The target is S100 calcium binding protein P from Sciuridae.

Target sequence: MTELETAMGLIIDVFARYSGGEGSRQTLTKAELKQLMEKELPGFLQSGRDKDAVGRLLKDLDANGDAEVDFSEFIVFVAALTSACHKYFAQTASK

Starting antibody Fv, numbered sequentially along each chain: VH: EVQLQQSGPELVKPGASVKMSCKASGYTSMYPYMHWVKQKPGQGLEWIGYIDMELDRIKYNEKFKGKATLTSDKSSSTAYMELSSLASEDSAVYYCARSRYILSDIYWGQGTLVTVSA VL: NIMMTQSPSSLAVSAGEKVTMSCKSSQSLLHENLGRTLLAWYQQKPGQSPKLLIYWADTLASGVPDRFTGSGSGTDFTLTISSVQAEDLAVYYCHQNLSGWTFGGGTKLEIK

Computed backbone of the complex, before any changes:
């Protein structure tokens, strides 16, 4: 299994672990999502910008009328965080 | 990788209880689930349940609810299983196994033999 | 609960022969988010812990010889050993991990 395949599997494993359910119909409640972020993403929650990004995610999920996060919504959030981290390193390297 | 060391064999009388241990070492943070599996002599594998070693979430096979109790000690990376009200059908080798969910890497302990004898 | 049924319960073949064994689940083992089927095959030699051979129905585990092949989809699965060797003497279990764990009853392979 390649490194990227492993990373993708780990993302799915983490989502499943915190969702409390089993099988293909897993979702995260807001409380479960907050627990996931606090335990798995503690370094990303240290700045005010990170706090705002988390707050926007929670508001966006509420705007869909859905009290829970499905995997598709979760992966969009992970992608946004990964992109933000990449931009930070690119800005630092261009100095 | 993960190494699992199970406690030694137990010879017990009917009606008693036994508590066995499974100590994990190595890269355990990547493998949250500790499963327990029963195998009677010459028979197949039966899943008992798991405990999430960090979150303490437990799931039991319904067949083993009331028979098995799963606990853990995070500080020592040790999982425990207690079997109550032992009877002859509880004589078996009991394995612990450490896993993830979607990623199918799994590490087995060496087994603990429990013999229930009058 | 997901039930797993294996057949045959035992079989005996000569070294070099091809072996197939069957596993059926009571429901689909497809994980929709992963797009993979959560079906595994384990080998257990006498006196040893089980060893993973195949995961996701058809993916060979690291260090396992390529004479072992997993196939199938939905609820019907097959383990094939293309040319059986003496060291393949074991009981083979199918396993689902979509919801809890369930092992099949096992297929005992003997070498004549």
């Amino acid at each position: 299994m390649t490194e990227l395949e492993t990373a993708m599997g780990l993302i799915i494993d983490v989502f499943a672990r915190y969702s409390g359910g089993e099988g293909s119909r897993q979702t995260l409640t807001k409380a479960e999502l907050k627990q996931l972020m606090e335990k798995e993403l503690p370094g990303f929650l240290q700045s005010g910008r990170d706090k705002d990004a988390v707050g926007r995610l929670l508001k966006d999920l509420d705007a869909n009328g859905d009290a829970e996060v499905d995997f598709s919504e979760f992966i969009v959030f992970v992608a946004a965080l990964t992109s933000a981290c990449h931009k930070y390193f690119a800005q630092t390297a261009s100095k | 990788e993960v190494q699992l060391q199970q406690s030694g064999p137990e010879l017990v009388k009917p009606g008693a209880s036994v508590k066995m241990s499974c100590k994990a070492s190595g890269y355990t943070s990547m493998y949250p689930y500790m499963h327990w599996v029963k195998q009677k002599p010459g028979q197949g594998l039966e899943w008992i349940g798991y405990i999430d070693m960090e979150l303490d979430r437990i799931k039991y096979n319904e067949k083993f609810k009331g028979k098995a109790t799963l606990t853990s000690d995070k500080s020592s990376s040790t999982a425990y299983m207690e079997l109550s009200s032992l009877a002859s059908e509880d004589s078996a080798v009991y394995y612990c196994a450490r896993s993830r969910y979607i990623l199918s890497d799994i590490y087995w302990g060496q087994g603990t033999l429990v013999t229930v004898s009058a | 609960n997901i039930m797993m049924t294996q057949s045959p319960s035992s079989l005996a073949v000569s070294a070099g022969e091809k072996v197939t064994m069957s596993c059926k689940s009571s429901q689909s083992l497809l994980h929709e988010n992963l797009g993979r089927t959560l079906l595994a095959w384990y080998q257990q030699k006498p006196g040893q812990s089980p060893k993973l051979l195949i995961y996701w129905a058809d993916t060979l585990a690291s260090g396992v010889p390529d004479r072992f092949t997993g196939s199938g989809s939905g609820t019907d699965f097959t383990l094939t050993i293309s040319s059986v060797q003496a060291e393949d003497l074991a009981v083979y279990y199918c396993h689902q991990n979509l919801s809890g764990w369930t092992f099949g009853g096992g297929t005992k392979l003997e070498i004549k």

All structures, gains, losses and neutral effects described here are computed estimates rather than measurements.

## Mutant 1

Heavy-chain R100G+L103F accompanies light-chain S99T. In CDR-H3, Arg100 rests on target Leu10 and Leu103 covers target Met1, Gly9 and Leu10; light-chain Ser99 hydrogen-bonds to target Glu22. Predicted affinity falls sharply from the start. No reliable pose emerges, so disrupted CDR-H3 packing is only a possible cause.

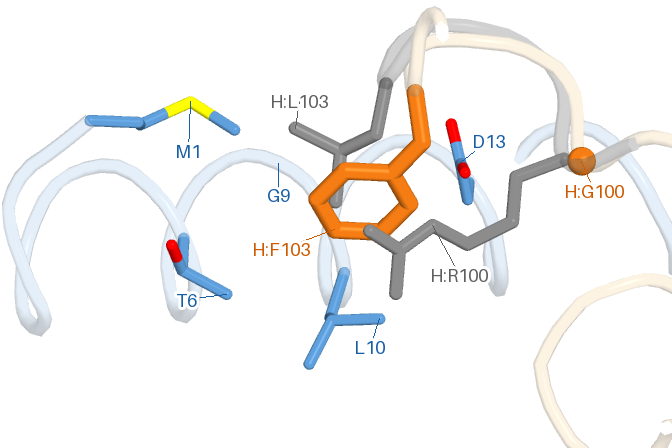
Heavy-chain R100G+L103F near target Leu10 and Asp13, with old side chains gray, new ones orange and target residues blue. In every panel, a dashed line is a polar contact in that particular model; the text goes by what most predictions agree on, which may be fewer bonds.

## Mutant 2

Heavy-chain P32Q+R57L replaces two neighbors of target Arg17: Pro32 lies against it, and Arg57 hydrogen-bonds to its backbone. The pair is predicted to destabilize the complex greatly. The antibody cannot be placed confidently, and either replacement could be responsible.

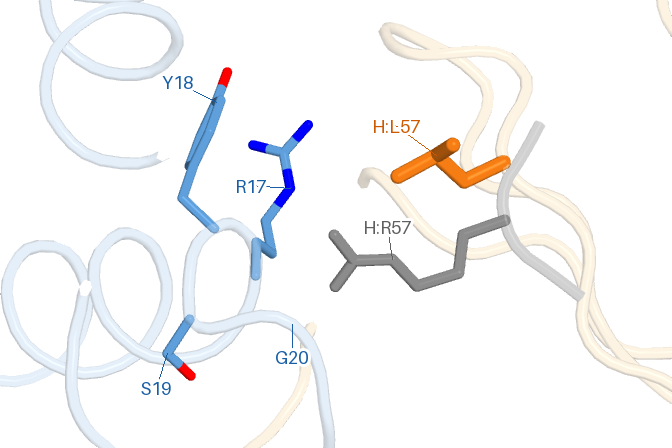
Heavy-chain R57L beside target Arg17 through Gly20.

## Mutant 3

Light-chain H31Y+L60R+N97Y alters all three light-chain CDRs. His31 grazes target Gly23, Ser24 and Gln26, while the other two lack steady contacts. Predicted affinity rises, making this the running best.

Light-chain Tyr31 now meets target Ile12, and heavy-chain Tyr33 gains a hydrogen bond to the target's Glu22 backbone. Light-chain Arg60 and Tyr97 remain disengaged. A larger ring covering a hydrophobic side chain plausibly helps, though its contribution is not isolated.

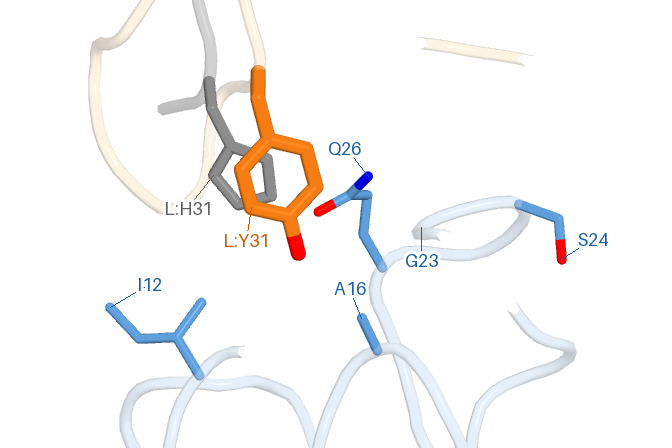
Light-chain H31Y near target Ile12, Gly23, Ser24 and Gln26.

## Mutant 4

Heavy-chain Y101R+I102T changes CDR-H3. Tyr101 contacts target Ala16, Glu22 and Gly23 and hydrogen-bonds to the Glu22 backbone; Ile102 sits against target Ile12 and Asp13. A large predicted loss follows, without a dependable pose. Making both side chains more polar may sacrifice packing against the helix.

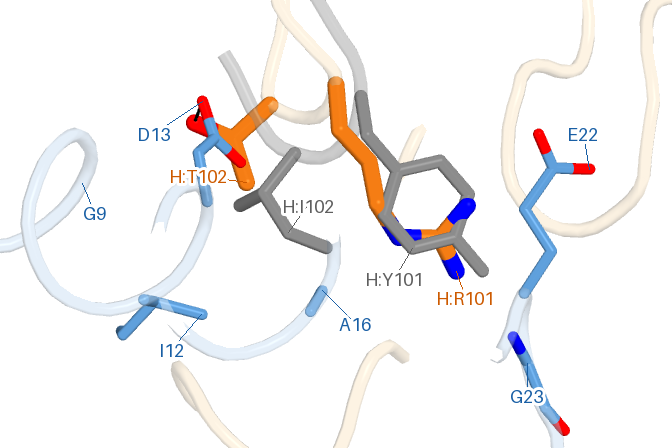
Heavy-chain Y101R+I102T near target Ile12, Asp13, Ala16 and Glu22.

## Mutant 5

Heavy-chain E54L+Y101T joins light-chain L98Y. Tyr101 spans the target's helix and loop, whereas Glu54 only brushes target Arg17, and Leu98 target Glu22. The mutant is predicted to bind more weakly than the running best.

Heavy-chain Thr101 hydrogen-bonds to target Asp13, and light-chain Tyr98 forms backbone hydrogen bonds with target Gly23 and Ser24. These may not repay the missing ring at 101 or heavy-chain Leu55's lost contact with target Arg17.

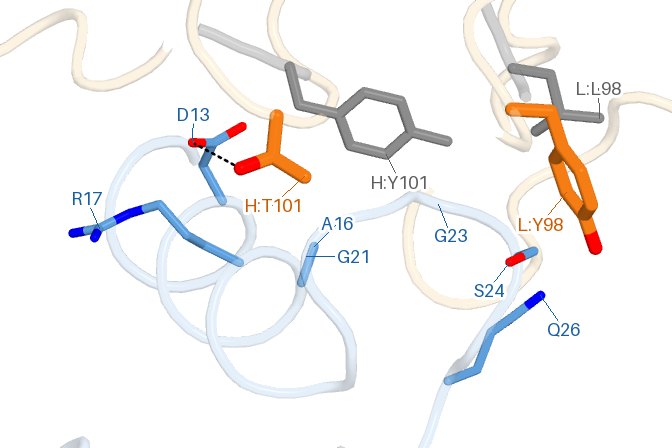
Heavy-chain Y101T and light-chain L98Y near target Asp13, Ala16, Gly23 and Ser24.

## Mutant 6

Heavy-chain Y33R replaces a CDR-H1 tyrosine that touches target Glu22 and bonds to its backbone. Predicted affinity holds about level, and the running best stays. Arg33 bonds to the target's Gly21 backbone instead, suggesting an even trade between hydrogen-bond donors.

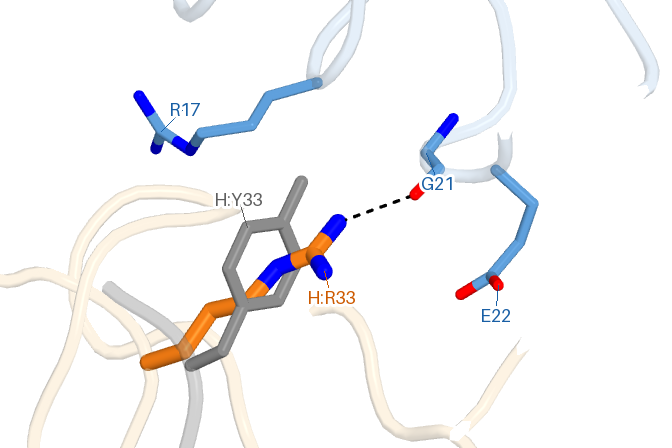
Heavy-chain Y33R beside target Arg17, Gly21 and Glu22.

## Mutant 7

Heavy-chain R100Y+Y101K+I102S replaces Arg100, now salt-bridged to target Asp13, and the residues covering target Ala16 and Ile12. This is predicted to diminish binding severely. No trustworthy pose results; as in mutant 4, lost hydrophobic packing is a plausible cause.

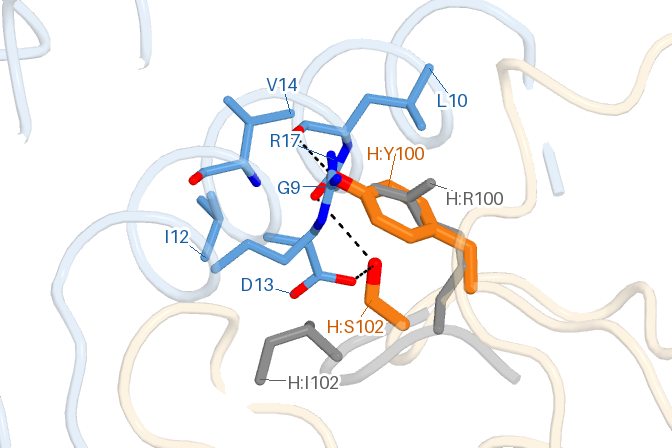
Heavy-chain R100Y+I102S near target Leu10, Ile12 and Asp13.

## Mutant 8

Heavy-chain I102V trims one carbon from the side chain against target Ile12 and Asp13. The replacement is predicted to stabilize the complex and enters the running best. Val102 keeps both contacts and the backbone hydrogen bond to Asp13, and adds target Gly9. A smaller, still hydrophobic branch probably fits closer to the helix.

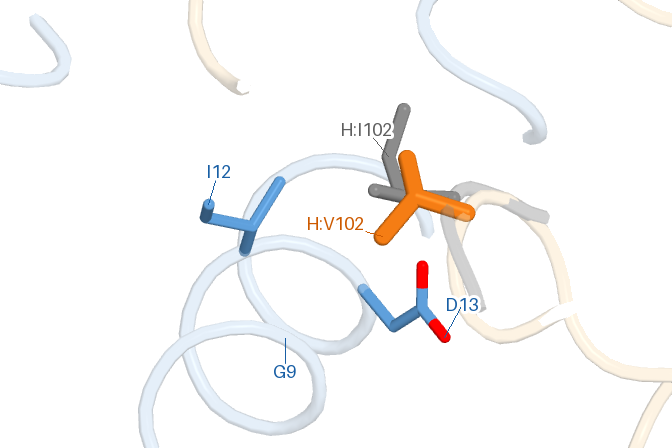
Heavy-chain I102V against target Gly9, Ile12 and Asp13.

## Mutant 9

Light-chain L98Y, now alone, replaces a CDR-L3 leucine that scarcely reaches target Glu22. Predicted affinity falls. Tyr98 hydrogen-bonds to the target's Gly23 backbone, but light-chain Gly100 loses its backbone bond to target Glu22. The bulkier residue may trade a valuable interaction for lesser ones.

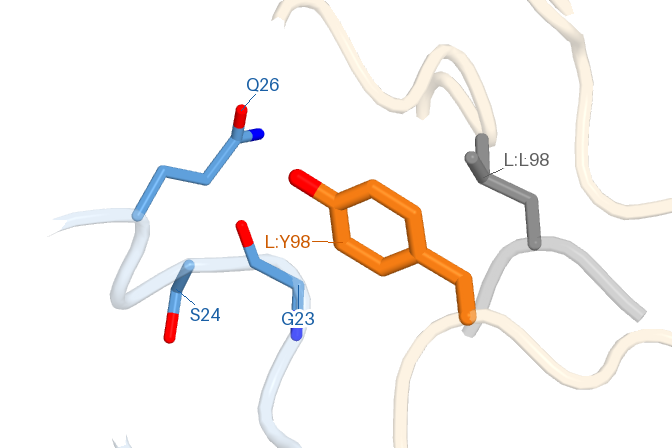
Light-chain L98Y beside target Gly23, Ser24 and Gln26.

## Mutant 10

Heavy-chain Y31R changes a CDR-H1 residue with no consistent target contact. The predicted loss is large, and the pose is uncertain. Contacts do not explain this; the tyrosine might support its own loop.

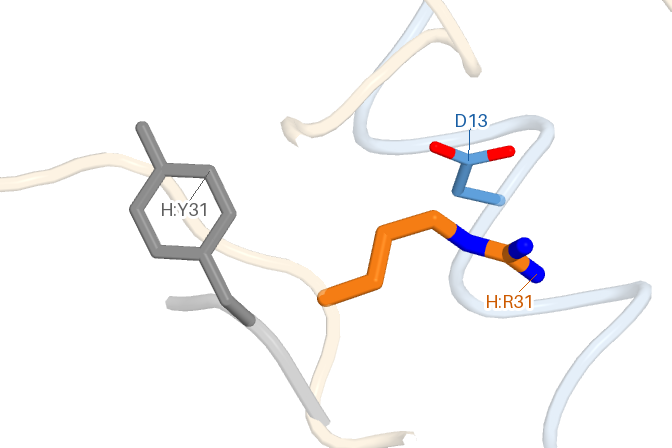
Heavy-chain Y31R with target Asp13.

## Mutant 11

Heavy-chain Y101T alone removes the ring lying across target Ala16, Glu22 and Gly23. It is predicted to diminish binding. Thr101 finds no steady partner, the pose shifts, and heavy-chain Val102 leaves target Ile12. The tyrosine seems to help seat CDR-H3.

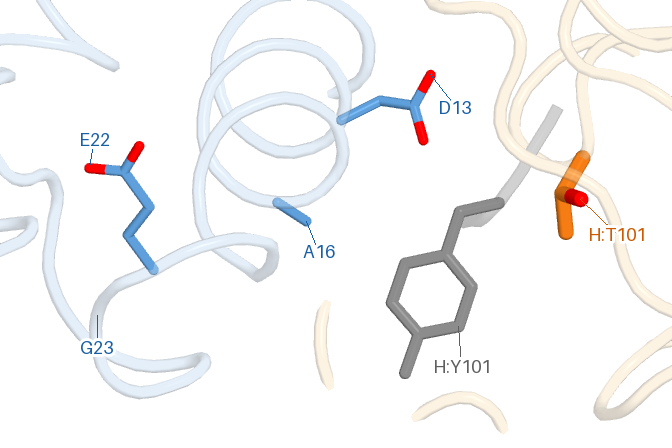
Heavy-chain Y101T near target Asp13, Ala16, Glu22 and Gly23.

## Mutant 12

Heavy-chain Y101R swaps the same ring, and its bond to the target's Glu22 backbone, for a long cationic side chain. This mutant is predicted to bind more weakly. Arg101 lies against target Ala16 and Arg17 but misses the loop, and heavy-chain Arg100 loses its salt bridge. Length apparently cannot substitute for tyrosine's shape and hydroxyl.

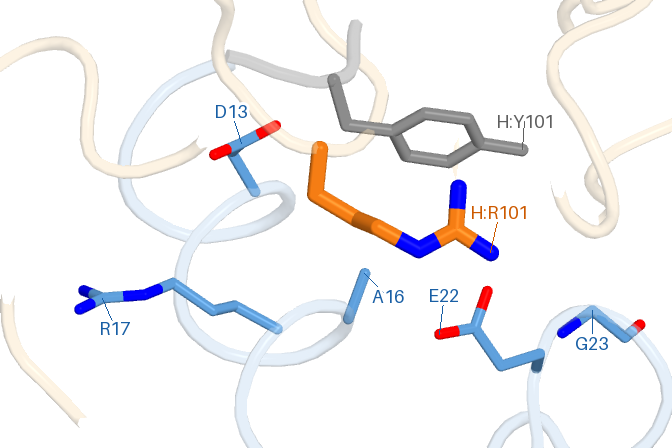
Heavy-chain Y101R near target Ala16, Arg17 and Glu22.

## Mutant 13

Heavy-chain M30T+E54G shortens Met30, which touches target Leu10, and Glu54, at the fringe of target Arg17. The pair is predicted to boost binding and is carried forward.

Thr30 keeps the Leu10 contact, Gly54 skims target Arg17 and Lys39, and heavy-chain Leu103 gains target Thr6. Heavy-chain Arg100 loses its packing and its salt bridge to target Asp13. Smaller residues may let the loops settle, but the contacts offer no clear explanation.

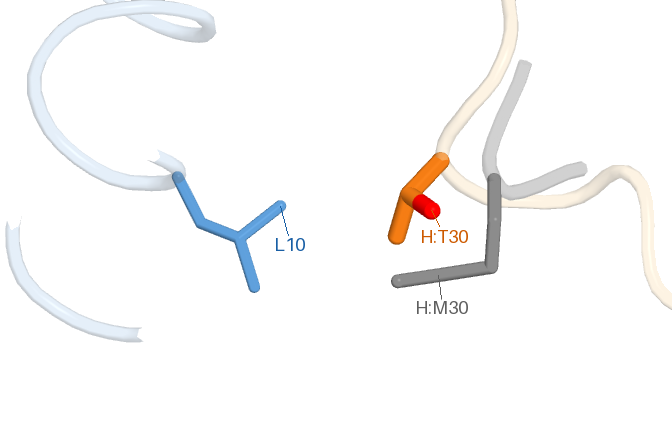
Heavy-chain M30T beside target Leu10.

## Mutant 14

Heavy-chain D52R comes with the light-chain reversion Y31H. Asp52 forms a salt bridge with target Arg17, and Tyr31 covers target Ile12. Predicted affinity falls steeply, leaving no convincing pose. Repulsion between arginines is a likely contributor, although the reversion may also cost.

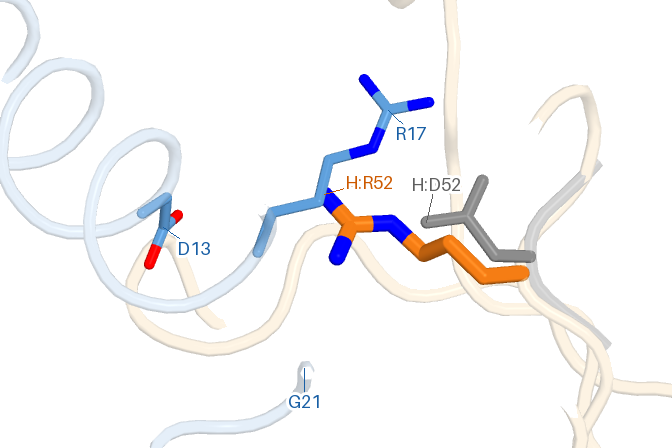
Heavy-chain D52R laid onto the earlier design's pose, near target Asp13, Arg17 and Gly21.

## Mutant 15

Heavy-chain L103P is paired with light-chain S99K. Leu103 contacts target Met1, Thr6, Gly9 and Leu10, and its backbone bonds to target Asp13; Ser99 now only grazes target Glu22. Together they are predicted to destabilize the complex severely.

Pro103 has no lasting contact, while Lys99 touches target Gly23. Proline lacks both leucine's reach and a backbone NH, which probably explains much of the loss.

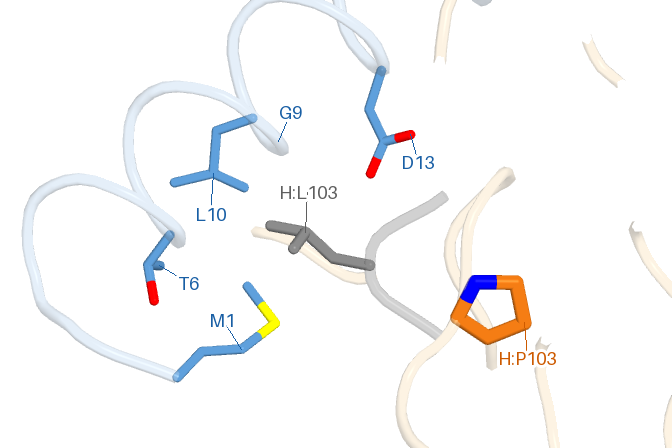
Heavy-chain L103P near target Met1, Thr6, Gly9, Leu10 and Asp13.

## Mutant 16

Heavy-chain Y50R replaces a CDR-H2 ring resting on target Glu22. Predicted binding is essentially unchanged, so Tyr50 stays. Arg50 forms a salt bridge with Glu22, but heavy-chain Tyr33 loses its bond to that residue's backbone. Lost contacts and the cost of desolvating charges may cancel the benefit.

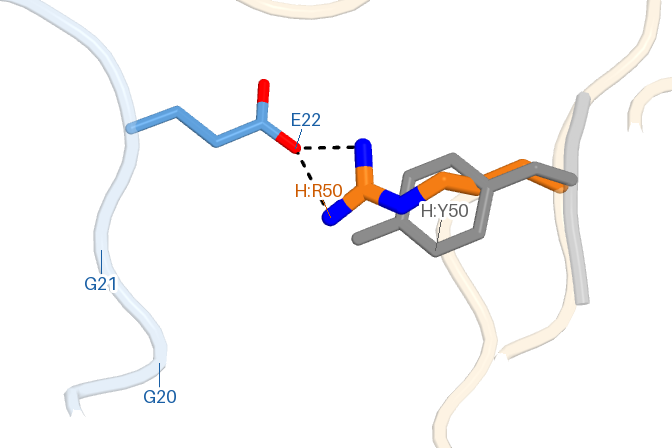
Heavy-chain Y50R beside target Gly20, Gly21 and Glu22.

## Final design

The overall best is mutant 13, carrying heavy-chain M30T+E54G+I102V and light-chain H31Y+L60R+N97Y. It is predicted to bind far more tightly than the start, with moderate confidence in the modelled interface.

Final sequence: VH: EVQLQQSGPELVKPGASVKMSCKASGYTSTYPYMHWVKQKPGQGLEWIGYIDMGLDRIKYNEKFKGKATLTSDKSSSTAYMELSSLASEDSAVYYCARSRYVLSDIYWGQGTLVTVSA VL: NIMMTQSPSSLAVSAGEKVTMSCKSSQSLLYENLGRTLLAWYQQKPGQSPKLLIYWADTRASGVPDRFTGSGSGTDFTLTISSVQAEDLAVYYCHQYLSGWTFGGGTKLEIK

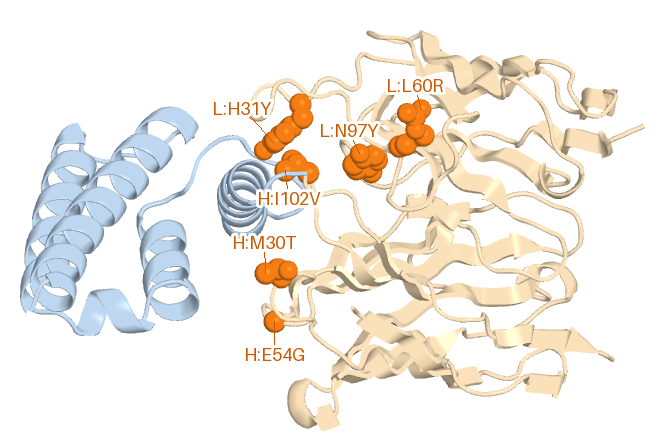
The final complex, with the target pale blue, the antibody pale orange and side chains that differ from the start as orange spheres.

## What the predictions favor

Along the target helix, the predictions favor a compact hydrophobic valine at heavy-chain 102 and retention of heavy-chain Leu103, both with backbones bonded to target Asp13. At heavy-chain 101, tyrosine links helix and loop and outperforms threonine and arginine. The favored design also covers target Ile12 with light-chain Tyr31 and Leu34, and has small residues at heavy-chain 30 and 54, though these replacements are favored only as groups.

Target Arg17 is held by acidic heavy-chain Asp52, alongside Pro32, Leu55 and Arg57. Target Glu22 is held by heavy-chain Tyr33, Tyr50 and Tyr101 and the light-chain Gly100 backbone; arginine at heavy-chain 33 or 50 brings no predicted gain.

The predictions argue against arginine at heavy-chain 31, tyrosine at light-chain 98, and combinations that strip CDR-H3 of hydrophobic side chains or disturb the partners of target Arg17. An added hydrogen bond or salt bridge needs weighing against the contacts it displaces.